Designing a minibinder against PTS sugar transporter subunit IIA

The target is PTS sugar transporter subunit IIA from Lactobacillales.

Target sequence: MDIRDLLLKNVMIMDLKGTTKEAVIDEMVAKYHAEGIVTDADEYRNDILKRESESTTGIGEGIAMPHAKDSAVTRATVLFAKSTKGVDFNALDGQPVHLFFMIAAPEGANNEHLAALAALSSTFDQ

Starting binder: EWVEVPESDIEEEAKKLLGADDPDDDDFLFYARVSANGIDLMVRVSKNAVFITFGNSSVLFKREDQ

Here is the predicted structure of the unmutated complex.
């Protein structure tokens, strides 16, 4: 498994416009939906927000990794997004988040790279 | 337009695109490195390049004027 198979040039947002946590999540989910990675944007959005409400995925150093497994996800993918202004994501180090890796996994997926990225966000929760 | 740099070219292209020193560039340069459980994630972003390293794999996207 190679990160080059997960991070696709057509699934990136280089200039996030949202200024809030929910707004940037909406932008990223909309991109996934527009590119056919996510077939039900509302369902996936709700799963992302549910996971985020349990504990922040803002792991520090300006990075957040919002993630969810969902049956609406058609393939394992990582979406890279950048916010120049930064967004309050309740990050563990109290800093704004500028770099986002939204991790999408089909239900039952066993992609080791995807699991490792999600584990990074979970490790800091402990 | 963003294009993926072939794996064999990543090291050389990253040095060219992210080693350039331009103090008046309006683009925001981000550098972040996070390590947990022996896994490193490194991200370097400039106006014209996105370089992401995860463990032993890397991807580089570069901006081409078209």
């Amino acid at each position: 498994m190679d990160i080059r198979d997960l991070l696709l040039k057509n699934v990136m947002i280089m200039d996030l416009k949202g200024t809030t946590k929910e707004a940037v999540i909406d932008e990223m989910v909309a991109k996934y939906h527009a590119e056919g990675i996510v077939t039900d944007a509302d369902e996936y959005r709700n799963d992302i927000l549910k996971r985020e409400s349990e504990s922040t995925t803002g792991i520090g150093e300006g990075i957040a990794m919002p993630h969810a497994k969902d049956s609406a996800v058609t393939r394992a993918t990582v979406l890279f997004a950048k916010s120049t202004k930064g967004v309050d994501f309740n990050a563990l180090d109290g800093q704004p988040v500028h770099l986002f890796f939204m991790i999408a996994a089909p239900e039952g997926a066993n992609n080791e790279h995807l699991a490792a990225l999600a584990a990074l966000s979970s490790t800091f929760d402990q | 337009e963003w294009v993926e740099v072939p794996e064999s070219d990543i090291e050389e292209e990253a040095k060219k695109l992210l080693g350039a020193d331009d103090p008046d560039d309006d683009d925001f340069l981000f550098y972040a490195r996070v390590s947990a459980n022996g896994i490193d994630l490194m991200v370097r972003v400039s106006k014209n390049a996105v370089f992401i390293t995860f463990g032993n794999s890397s991807v580089l996207f570069k901006r081409e004027d078209q």

All structures and binding effects here are computed estimates that only experiments could confirm.

Step 1 is F61Q, in the binder's fifth strand, where the phenylalanine rests against target residues L7, L8, K9 and M12. The short version: predicted binding is far worse, so F61 stays. The variant cannot be placed reliably on the target. A polar amide is probably a poor substitute for a broad ring on this largely greasy patch.

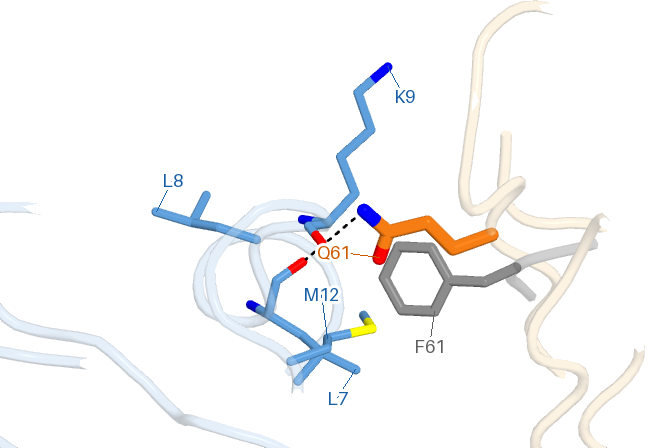
F61Q beside target L7, L8, K9 and M12, with the old side chain gray, the new one orange and the target's residues blue. These views use one predicted model apiece and draw its polar contacts as dashes; a bond that most other predictions lack is treated as absent in the text.

Step 2 is S57Q, in the same strand, where the serine touches the target's I3. Our model suggests that the change enhances recognition of the target, making this the best design so far. The glutamine reaches target D2 and H113 as well, and hydrogen-bonds to H113 and the backbone of I3. Binder E4 gains a salt bridge to target R4, while binder S58 loses its backbone hydrogen bond there. The longer polar side chain plausibly helps by reaching partners that serine misses.

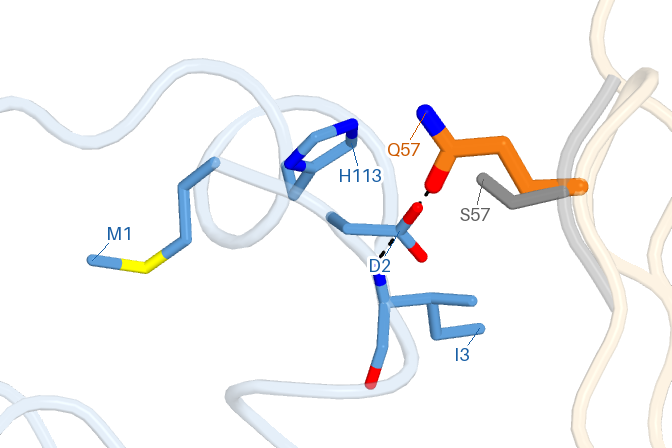
S57Q with target M1, D2, I3 and H113.

Step 3 combines E4A, E7K, F30Y and I52E. Both original glutamates form salt bridges with target R4. Binder F30 lies against target K82, T84 and H98, and binder I52 against target L7, F80 and F101. The result is predicted to be a far looser binder than the best design so far, and is dropped. No dependable bound structure emerges. Burying a charge at position 52 and removing R4's partners are both plausible causes.

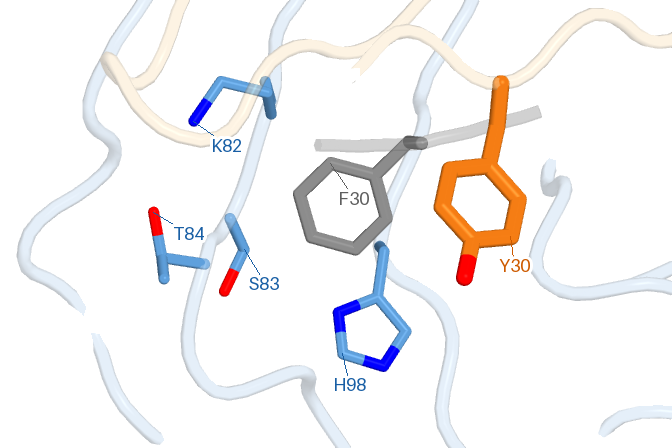
F30Y overlaid on the earlier design's pose, near target K82, S83, T84 and H98.

Step 4 makes four strand changes: A32D, V45F, I52R and S58T. On the target, the alanine touches I63, the valine K82, and the isoleucine L7, F80 and F101, while the serine grazes I3 and R4. The changes hurt predicted binding badly and are discarded. How this variant would dock is unclear. Position 52 again brings a charge to a hydrophobic surface, though the other changes may share the blame.

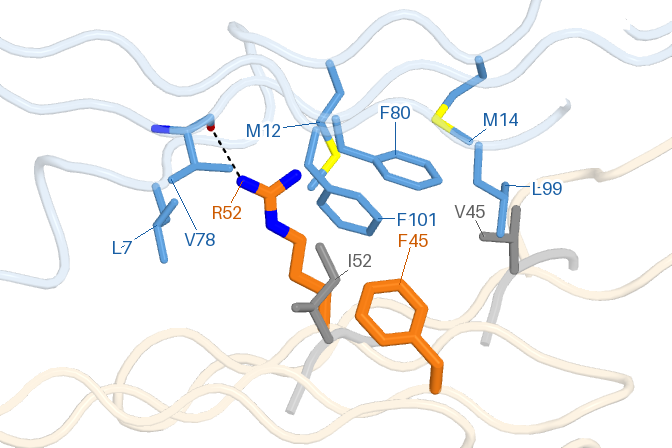
I52R and V45F among target residues including L7, M14, F80 and F101.

Step 5 is R33K, in the second strand, where the arginine only brushes target E61. Predicted affinity turns out about the same, so the change is not kept. Lysine is just as peripheral and carries the same charge, which may explain why little happens.

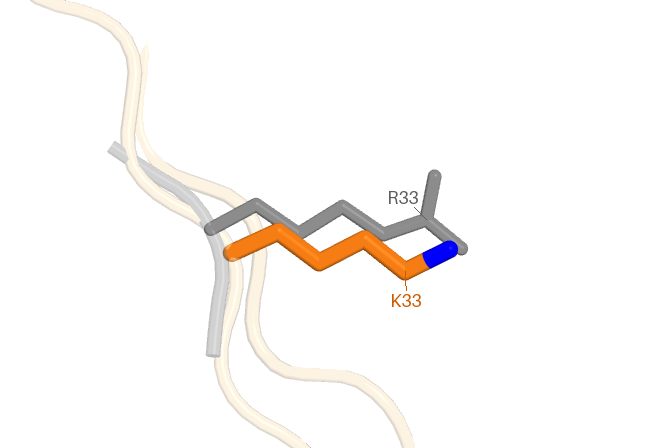
R33K, with no target residue close enough to draw.

Step 6 assesses F54L, in the fourth strand, where the ring meets target I3, H113, A116 and L117. The variant is expected to perform like the best design so far, which stays in place. Leucine retains I3 and L117, and binder L41 picks up L117 too. A smaller hydrophobic side chain seems sufficient here.

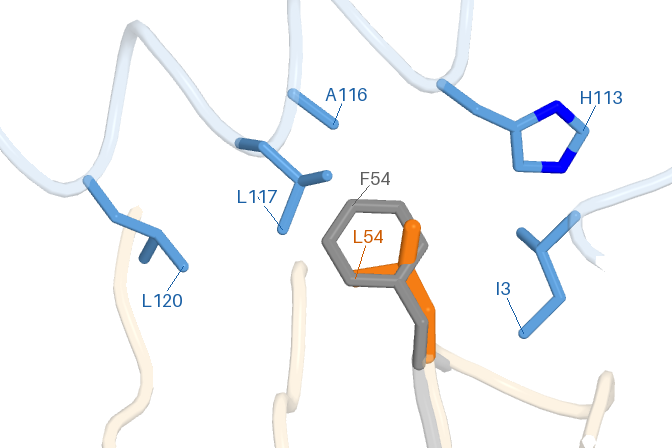
F54L with target I3, H113, A116, L117 and L120.

Step 7 brings together E4D, F30Y, L41Y and V45A. The glutamate pairs with target R4, and the phenylalanine meets target K82, T84 and H98. In the third strand, the leucine touches target M65, F101 and L120, and the valine target K82. In short, binding is expected to be much worse, and the set is rejected. With no trustworthy complex to inspect, crowding by tyrosine at 41 and lost packing at 45 are only guesses.

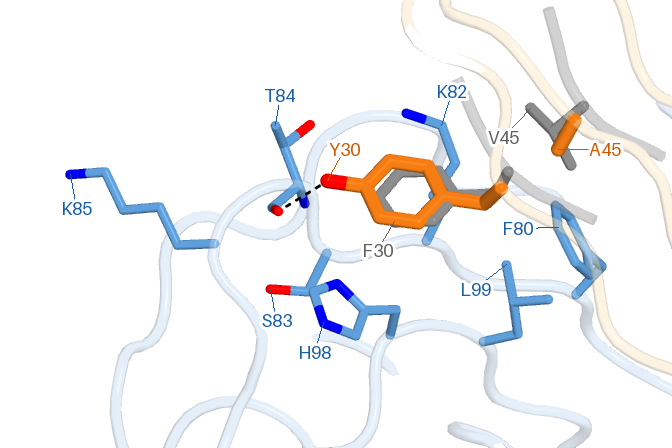
F30Y and V45A near target residues including F80, K82, H98 and L99.

Step 8 tries E1Q, L29E, A32S and A36L. Binder E1 and L29 have no lasting target contact. Of the two second-strand alanines, A32 touches target I63 and A36 only just reaches target L120. Our model suggests that the set improves recognition, and all four changes carry forward. Binder S32 hydrogen-bonds to the backbone of target E61, and binder L36 settles against target M65 and L120. These additions may explain the gain, though neither is tested alone. Binder Q57 loses its contact with target H113, so that interaction appears dispensable.

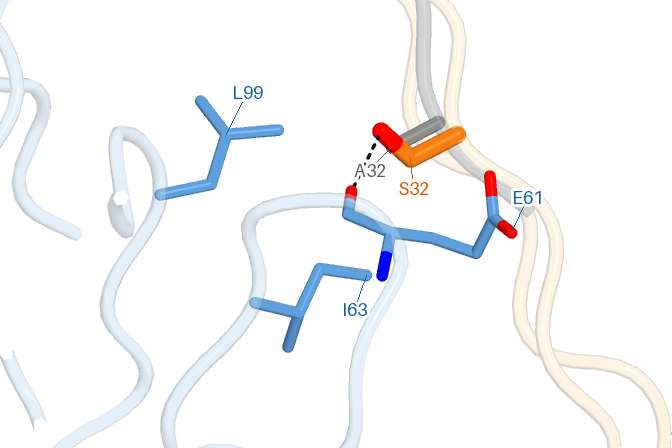
A32S with target E61, I63 and L99.

Step 9 evaluates D27K, R33K, V43T and S46G. Binder V43, in the third strand, sits against target F80, L99 and F101. Binder R33 skims target E61, and the other two make no consistent contact. The result is predicted to bind more tightly than the best design so far, and replaces it. The threonine keeps F80 and L99 but loses F101, and the other changed residues gain no partners, so their contacts do not explain the improvement.

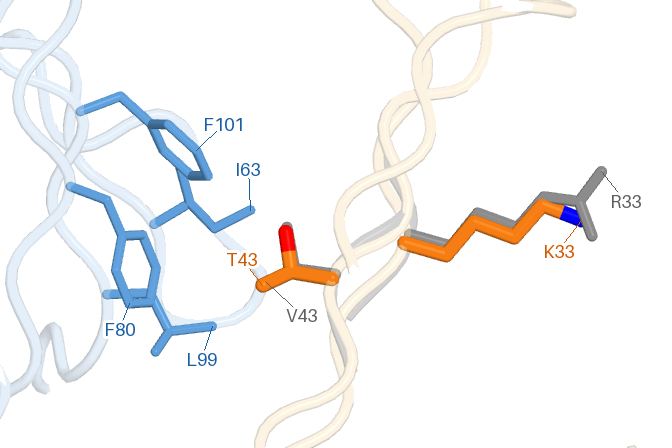
V43T and R33K, with target I63, F80, L99 and F101.

Step 10 is D65E, in the binder's tail, which has no steady hold on the target. The change hurts predicted binding, so D65 stays. The glutamate finds no regular partner either, and the contacts offer no explanation.

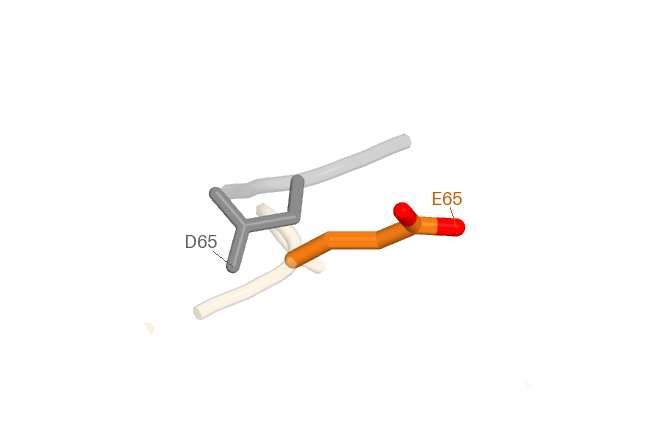
D65E, with no target residue near enough to show.

Step 11 combines I10Y, L36S, Q57K and F61M. On the target, the helix residue I10 of the binder grazes R4, the leucine covers M65 and L120, the glutamine hydrogen-bonds to the backbone of M1 and I3, and the phenylalanine spans L7, L8, K9 and M12. Computed affinity turns out far lower, and nothing is kept. The tyrosine stays marginal, the serine gives up the leucine's packing, and the methionine misses target L7 and L8. The lysine loses the hydrogen bonds and puts a positive charge near target R4. Thinner packing and repulsion probably add up.

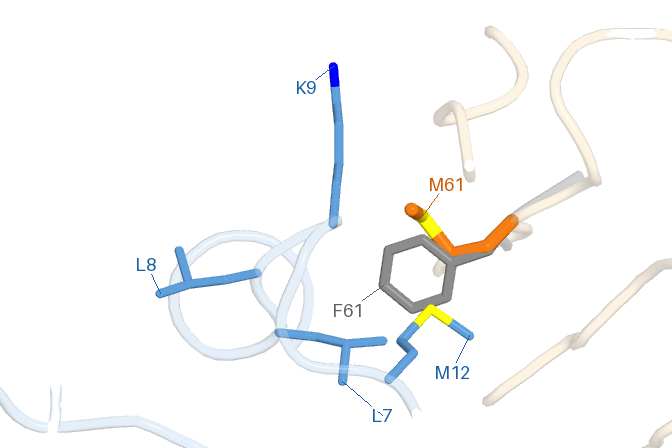
F61M with target L7, L8, K9 and M12.

Step 12 assesses F54L again, now that the ring touches target I3, A119 and L120. In the prediction it roughly matches the best design so far, and F54 remains. Leucine still reaches target I3 and L120, suggesting that the A119 contact adds little.

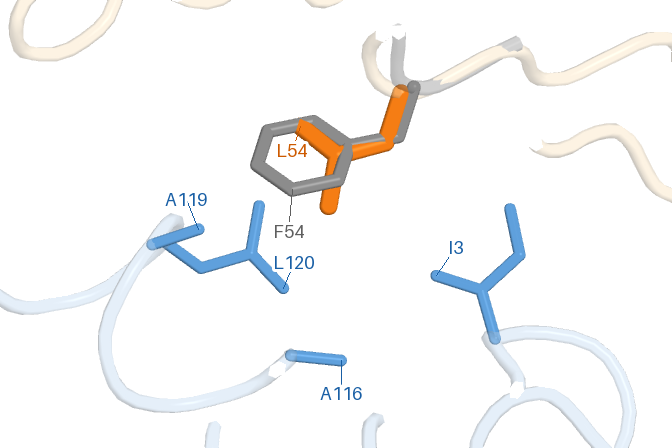
F54L with target I3, A116, A119 and L120.

Step 13 makes F30W, N37V, V45I and F61I. Binder F30 lies on target K82, T84, H98 and L99, and the loop asparagine hydrogen-bonds to target S122. The valine meets target K82, and binder F61 covers target L7, L8, K9 and M12. The short version: binding is predicted to be far weaker, so the set is dropped. Tryptophan keeps only H98 and L99, and a salt bridge that binder E29 now makes with target K82 disappears. Isoleucine at 61 misses L7 and L8, as methionine did. Losing either phenylalanine could be costly, but their effects cannot be separated here.

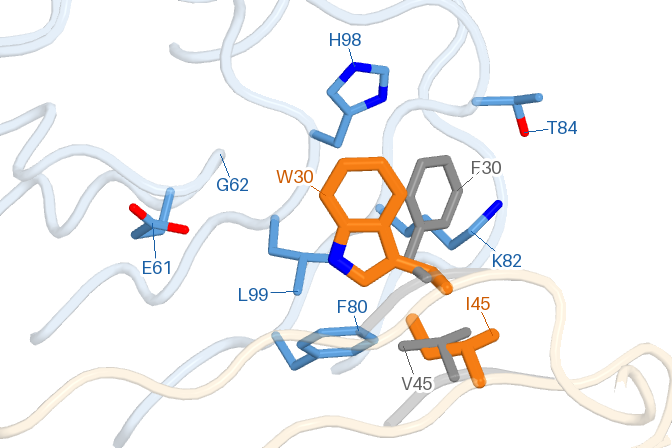
F30W and V45I near target residues including K82, T84, H98 and L99.

Step 14 is F54I, replacing the ring that contacts target I3, A119 and L120. Our model suggests that this hardly affects recognition, and it is not adopted. Isoleucine holds on to I3 alone. Every side chain tried at 54 keeps that contact, so it may be the one that matters there.

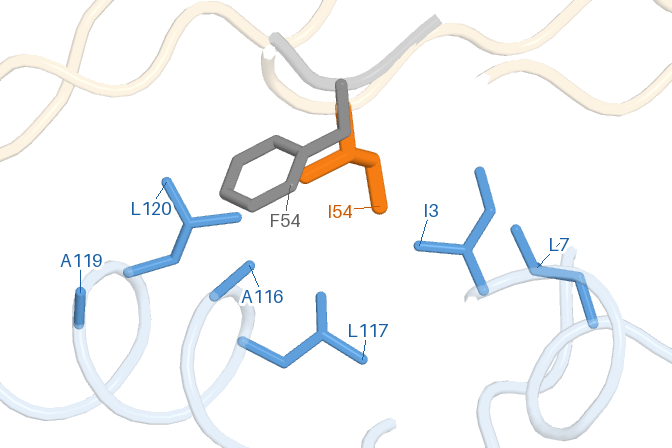
F54I with target I3, L7, A116, L117, A119 and L120.

Step 15 evaluates N37L, at the loop residue that hydrogen-bonds to target S122. The variant is predicted to bind about as tightly as the best design so far, so N37 stays. Leucine trades the bond for contact with target A119. Either the bond is worth little or the new packing makes up for it.

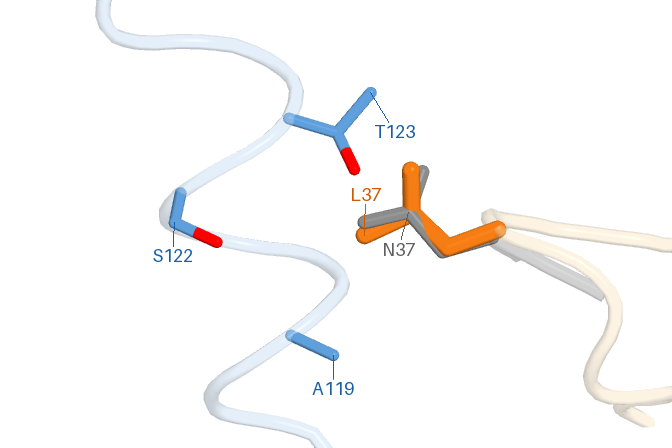
N37L with target A119, S122 and T123.

Step 16 tries E12A, F54L, N56D and Q57S. Binder E12 and N56 lack stable target contacts. The phenylalanine touches target I3, A119 and L120, and the glutamine bonds to the backbone of target M1 and I3. Together the changes are neutral for predicted binding and are left behind. Leucine rests on target M1 and I3, while serine keeps the backbone bonds and adds one to target D2. In this setting, position 57 apparently manages without glutamine's length.

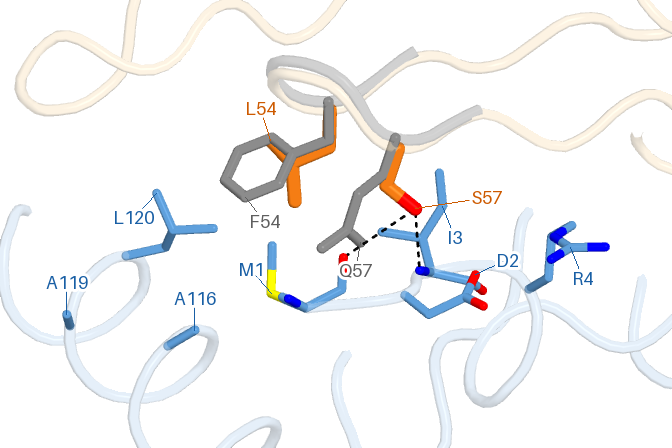
Q57S and F54L near target residues including M1, D2, I3 and L120.

Step 17 combines E29H, S32L, L36P and L41G. On the target, the glutamate pairs with K82, the serine bonds to the backbone of E61, and the leucines at 36 and 41 cover M65, L120 and F101 between them. Modelled affinity turns out far lower, and the changes are rejected. No convincing bound arrangement is found. Besides removing those side chains, the set puts proline and glycine into strands, which may destabilize the binder's sheet.

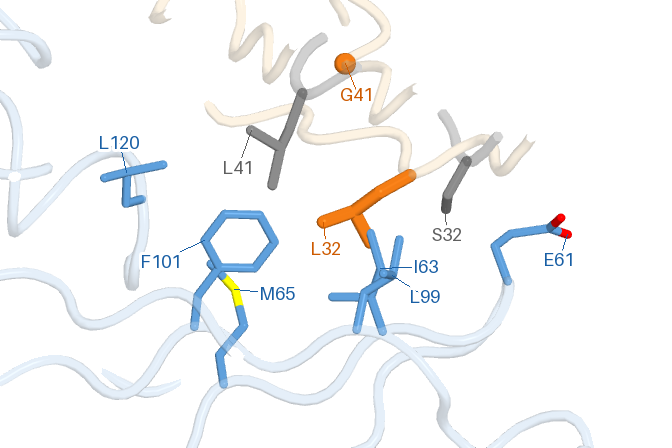
S32L and L41G overlaid on the earlier design's pose, with target E61, I63, M65, L99, F101 and L120.

The best design overall comes from step 9 and is predicted to bind far better than the start. It carries E1Q, D27K, L29E, A32S, R33K, A36L, V43T, S46G and S57Q.

Final binder: QWVEVPESDIEEEAKKLLGADDPDDDKFEFYSKVSLNGIDLMTRVGKNAVFITFGNQSVLFKREDQ

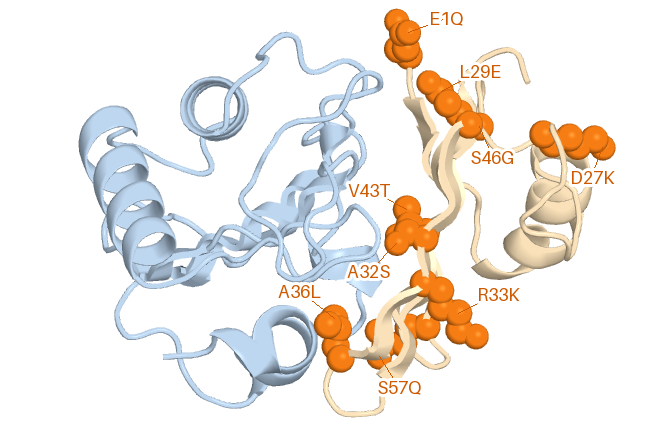
The final complex, with the target pale blue, the binder pale orange and side chains that differ from the start as orange spheres.

For this target, the predictions favor a binder that presents a mostly hydrophobic sheet. The clearest case is binder F61, whose ring covers target L7, L8, K9 and M12. Evidence from grouped changes also supports keeping binder I52 against target L7, F80 and F101, binder F30 against target K82 and H98, and leucines at 36 and 41. Binder position 54 is more forgiving, accepting phenylalanine, leucine or isoleucine, while 37 takes asparagine or leucine and 43 accommodates threonine.

Around that core, the predictions favor neutral hydrogen-bonding side chains that reach the target's backbone: serine at binder position 32 and glutamine, or in one setting serine, at 57. The best design also sets acidic residues opposite target R4 and K82. The things to avoid are a polar replacement for F61 and, judging from combinations only, a charge at 52, positive residues near target R4, and proline or glycine at the strand positions 36 and 41.